Scientist: What is the target, and where does the binder sit on it?

Colleague: It is a Thermus protein containing a HicB-like antitoxin domain. The binder, a nanobody, sits against an alanine-rich helix and nearby loops, a mostly nonpolar surface. Every structure and binding outcome here is a computed prediction, with nothing measured in an assay.

Scientist: The target sequence is MKGMRYTVVLRPDPETPGVWLAEVPALPWCATFGHSPEEALENAKDALEAALEALEALGEAPPPDVTVAQISLDAA

The starting nanobody is QLQLVESGGGLVQAGGSMRLSCAASRNADFYYAGWHRQAPGKQRELVAKIEDGIITYADSVKGRFTISRDNTKNTVYLQMNSLKVEDTAVYYCAALIFNLGEPYWGQGTQVTVSS

Numbering each chain sequentially, rather than by an antibody scheme, how do they meet?

Colleague: The site comprises target loop residues P28 to A31, the helix face from A47 to L58, and E60 just beyond it. Binder Y31 and F98 rest against target P28 and W29, while binder L96 spans W29 and L58. Binder Y32 and W105 also meet L58, and binder K49 forms a salt bridge with target E60.

Scientist: The first trial is N99V, in the binder's CDR3. How does it fare?

Colleague: The calculation strongly disfavors it. N99 shares a main-chain hydrogen bond with the backbone of target W29, and with valine no reliable complex is predicted. Valine has the same backbone groups, so the inference is that asparagine supports a loop shape that presents them to the target.

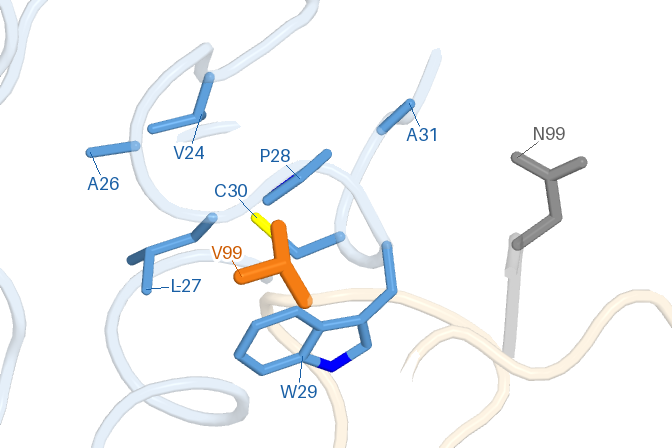
N99V near target P28, W29 and C30, with the old side chain gray, the new one orange and target residues blue. These views use one predicted model apiece and draw its polar contacts as dashes; the text goes by what most predictions agree on, which may be fewer bonds.

Scientist: What about Y32F/I97V, in CDR1 and CDR3?

Colleague: That pair is heavily disfavored. Binder Y32 lies against target L58 and E60, while binder I97 only grazes W29. Removing a hydroxyl from one and a methyl from the other leaves the nanobody without a dependable placement, and this trial cannot separate the two effects.

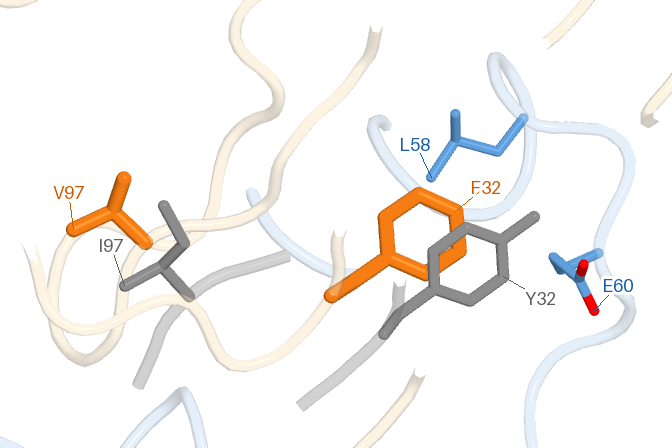
Y32F/I97V with target L58 and E60.

Scientist: And Y31L, in CDR1?

Colleague: It is disfavored by a wide margin. The tyrosine sits against target P28 and W29, whereas the leucine variant has no clear docking position. Proline and tryptophan both pair well with flat aromatic rings, a fit that branched leucine may be unable to reproduce.

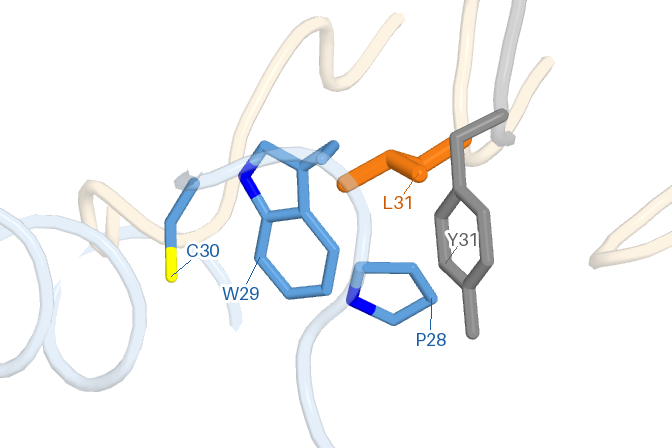
Y31L beside target P28, W29 and C30.

Scientist: How does P103D in CDR3 do?

Colleague: The calculation disfavors it sharply. P103 contacts A54 on the target helix, and with aspartate the arrangement of the complex becomes uncertain. A plausible cause is the cost of putting a charged group against a nonpolar surface that offers it no partner.

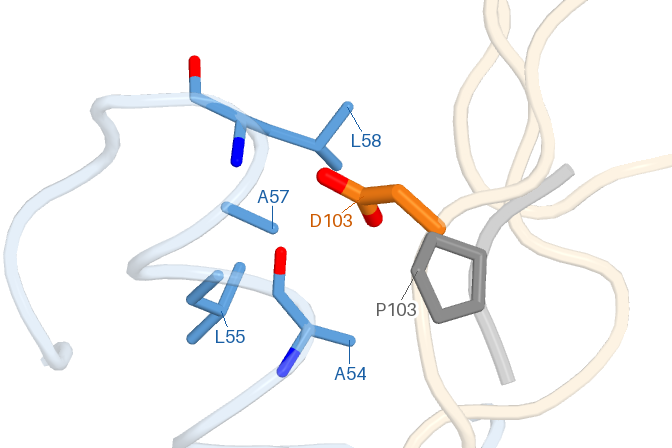
P103D near target A54, A57 and L58.

Scientist: What does G101P do in the same loop?

Colleague: It is favored, and it becomes the baseline for comparison. Glycine only brushes target W29, A50, A51 and A54. Proline settles against A47, A50 and A51, and its backbone hydrogen-bonds to W29. Its ring probably fills the shallow space over those alanines and may stiffen CDR3. The gain comes even though binder K49 loses its packing against target E60.

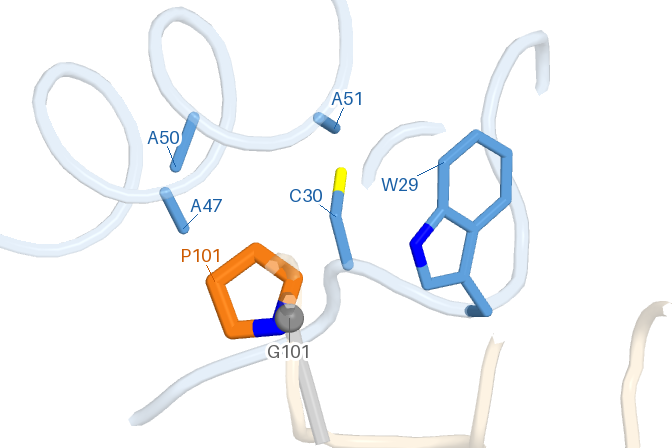
G101P with target W29, A47, A50 and A51.

Scientist: With P101 carried forward, what comes of I97V/F98Y in CDR3?

Colleague: This variant is strongly disfavored. In the baseline, I97 skims target W29 and F98 leans on P28 and W29; after the edits, no trustworthy pose emerges. Both pairs containing I97V have fared badly, which casts suspicion on the valine without isolating it.

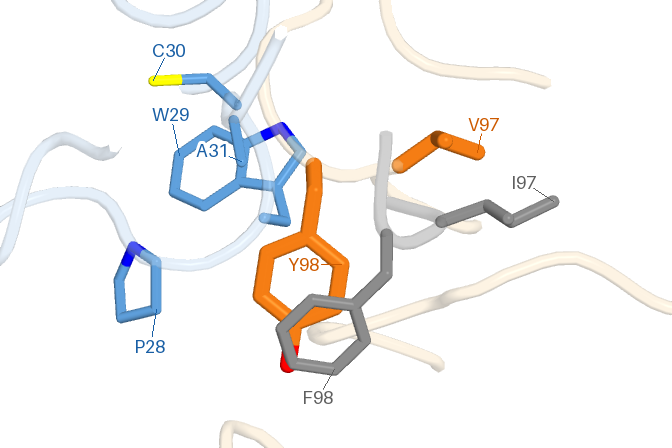
I97V/F98Y near target P28, W29 and C30.

Scientist: Back in CDR1, what about Y32N?

Colleague: It is greatly disfavored. Tyrosine reaches target L58 and E60, but the asparagine variant cannot be placed with confidence. This single edit shows that position 32 matters in its own right, perhaps because a short polar side chain cannot cover the leucine as a ring does.

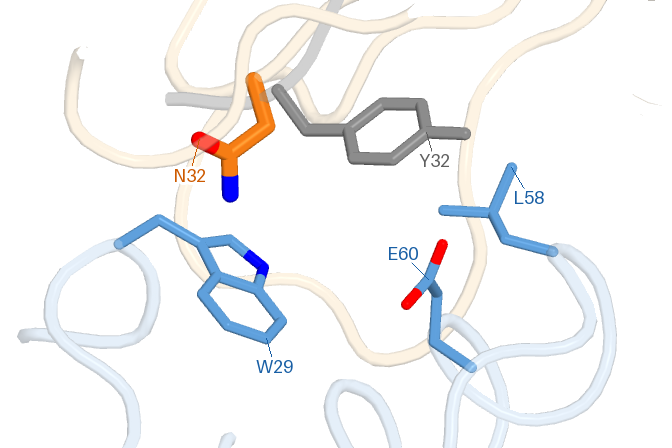
Y32N with target W29, L58 and E60.

Scientist: And its neighbor, Y31F?

Colleague: The calculation is essentially indifferent, so the baseline keeps Y31. Phenylalanine meets target P28 and W29 just as tyrosine does. Taken with the leucine result, that suggests the aromatic ring does the work here and the hydroxyl is dispensable.

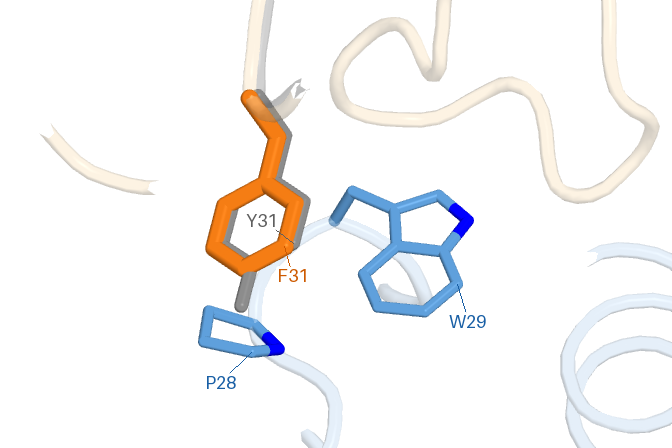
Y31F beside target P28 and W29.

Scientist: How does L96R/P101I, both in CDR3, compare?

Colleague: It is disfavored by a large margin. L96 bridges target W29 and L58, and P101 covers the helix alanines; the variant has no settled position on the target. Arginine brings charge into a greasy spot, while isoleucine gives up proline's compact shape and backbone restraint. Either could be responsible.

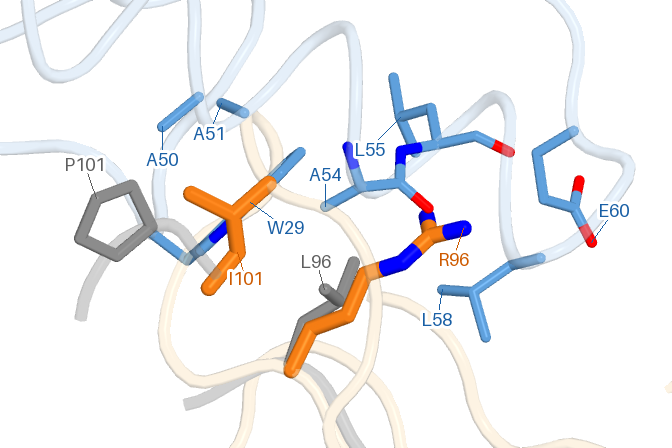
L96R/P101I near target W29, A50, A51 and L58.

Scientist: What happens with P101D alone?

Colleague: The calculation heavily disfavors it. Proline's contacts with target A47, A50 and A51, and its hydrogen bond to W29, give way to an uncertain complex. Alanine methyl groups cannot replace the water around a carboxylate, so aspartate is likely a poor match for this patch.

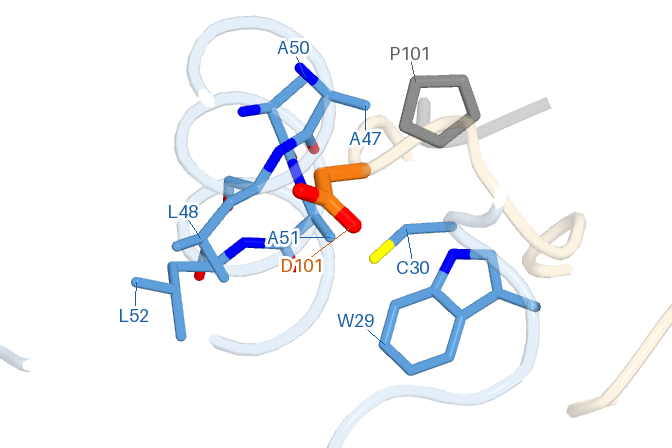
P101D with target W29, A47, A50 and A51.

Scientist: What about I97F, also in CDR3?

Colleague: That is strongly disfavored. Isoleucine has only a glancing contact with target W29, yet phenylalanine leaves no reliable binding pose. The contacts do not explain so large an effect.

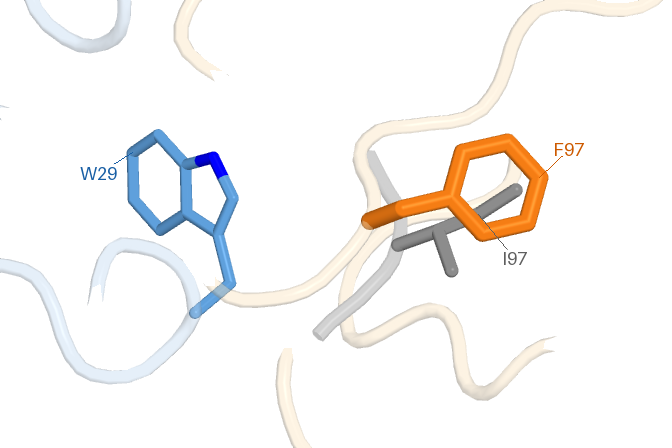
I97F near target W29.

Scientist: And the combination I97F/N99G?

Colleague: It too is sharply disfavored. The baseline's light touch from I97 and backbone bond from N99, both to target W29, are replaced by an ill-defined interface. Since I97F alone is already damaging, this says little about glycine except that it offers no rescue.

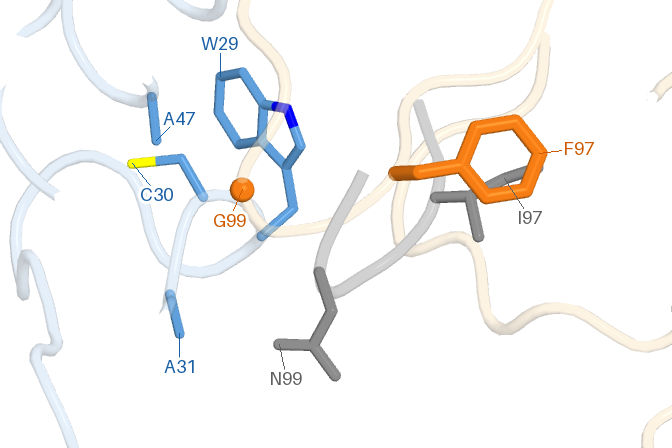
I97F/N99G with target W29, C30, A31 and A47.

Scientist: How does I97T come out?

Colleague: The calculation disfavors it greatly. Threonine branches close to the backbone as isoleucine does, but is smaller and polar. Where the baseline has I97 at the edge of target W29, this variant lacks a convincing placement, so branching alone seems insufficient.

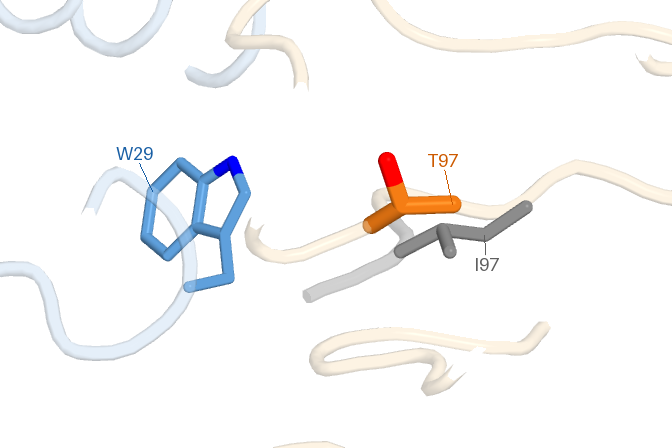
I97T beside target W29.

Scientist: And I97K?

Colleague: Lysine is heavily disfavored as well. A long, charged chain replaces the one grazing target W29, and the docking becomes unreliable. With aromatic, polar and charged replacements all faring badly, isoleucine may be needed to shape CDR3 within the nanobody, though its target contacts cannot establish that.

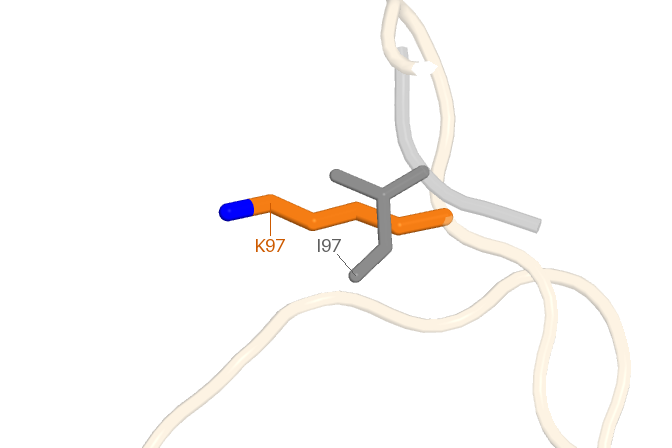
A close-up of I97K, with no target residue near enough to be drawn.

Scientist: What is the outcome for I97Y/P101Y?

Colleague: It is disfavored, again by a lot. I97 borders target W29 and P101 nestles against the helix, but with tyrosines there the complex is poorly defined. A large ring at 101 might crowd the target's alanines, although the sensitivity of position 97 could account for the result by itself.

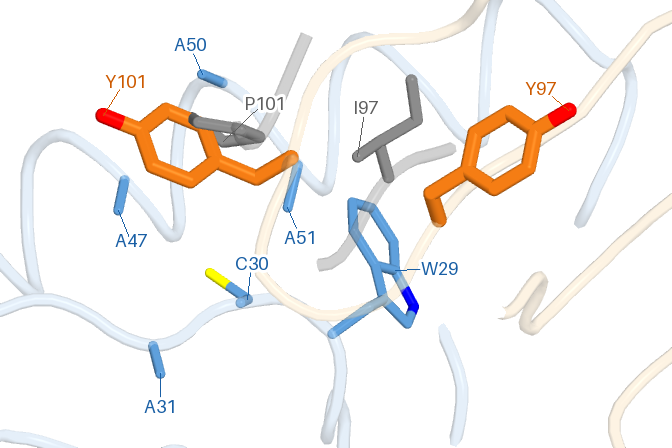
I97Y/P101Y with target W29, A47, A50 and A51.

Scientist: How about E51I/F98Y, in CDR2 and CDR3?

Colleague: The calculation favors this pair, and both edits join the baseline. Binder E51 puts a negative charge near target E60, whereas isoleucine is neutral and makes only faint contact with it. Binder K49 also regains its packing against E60. Y98 rests on target P28 and W29 as phenylalanine does. Relief of charge repulsion is a reasonable explanation, but neither edit appears alone, so the credit stays shared. Tyrosine is at least acceptable in this setting, which adds to the suspicion about I97V.

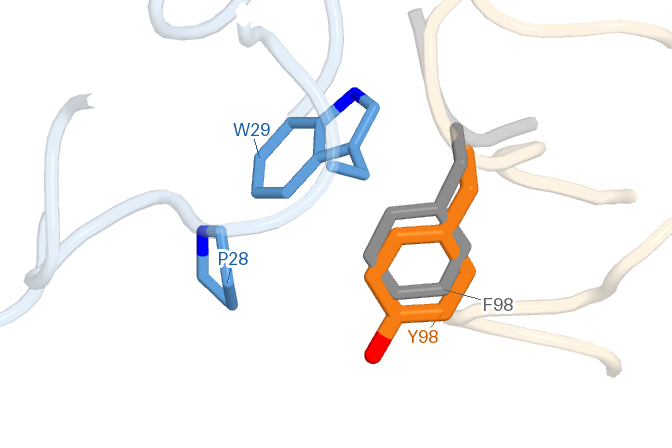
F98Y beside target P28 and W29.

Scientist: On that baseline, what does P103A in CDR3 do?

Colleague: It is favored and is kept. Alanine contacts target A54 just as proline does, so the contacts alone do not explain the gain. It may let the loop relax while remaining small and nonpolar, which would also fit the poor showing of aspartate here.

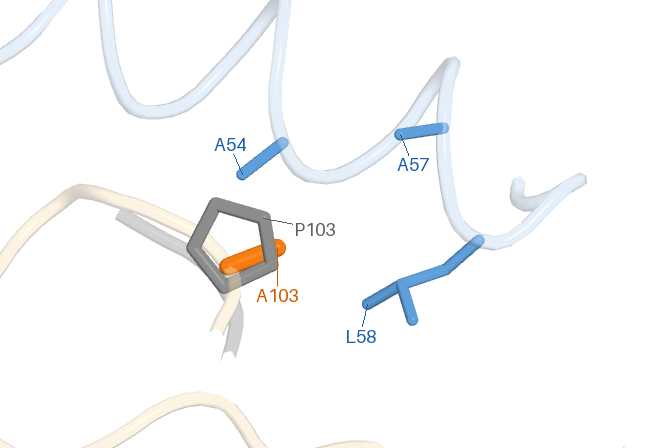
P103A with target A54, A57 and L58.

Scientist: Which design ranks highest overall?

Colleague: The one carrying E51I/F98Y/G101P/P103A. The calculation strongly favors it over the start, and its interface is predicted with confidence.

Its sequence is QLQLVESGGGLVQAGGSMRLSCAASRNADFYYAGWHRQAPGKQRELVAKIIDGIITYADSVKGRFTISRDNTKNTVYLQMNSLKVEDTAVYYCAALIYNLPEAYWGQGTQVTVSS

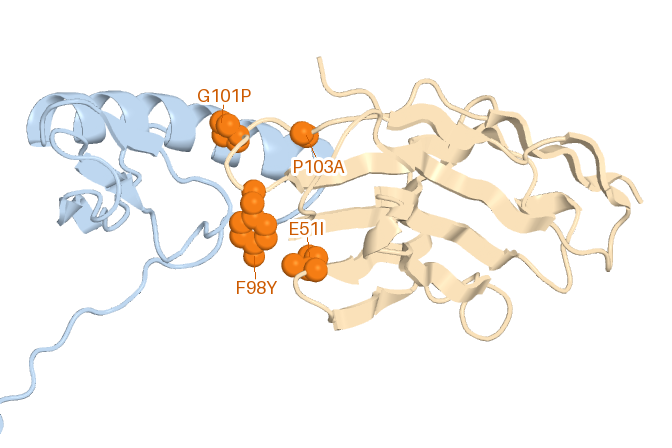
The whole final complex, with the target pale blue, the binder pale orange and the side chains that differ from the start as orange spheres.

Scientist: So what does this target want from a binder?

Colleague: The predictions favor aromatic rings against target P28 and W29: tyrosine or phenylalanine at binder position 31, and a ring at 98, which is tyrosine in the best design. Binder N99 and P101 add backbone hydrogen bonds to W29. Along the target helix, they favor compact nonpolar side chains, with proline at 101 over A47, A50 and A51, and alanine at 103 against A54.

In the best design, target L58 is covered by binder Y32 and L96 together with framework H36 and W105, though those framework positions are never varied. Near target E60, the favored arrangement keeps the salt bridge from binder K49 and has a neutral residue at 51.

For predicted binding, avoid aspartate facing the helix alanines, loss of the rings at 31 and 32, and valine at 99. Charge at 96 and an acid at 51 are suspect too, although that evidence comes from paired edits. Keep isoleucine at 97: it hardly meets the target, yet every variant that replaces it is strongly disfavored.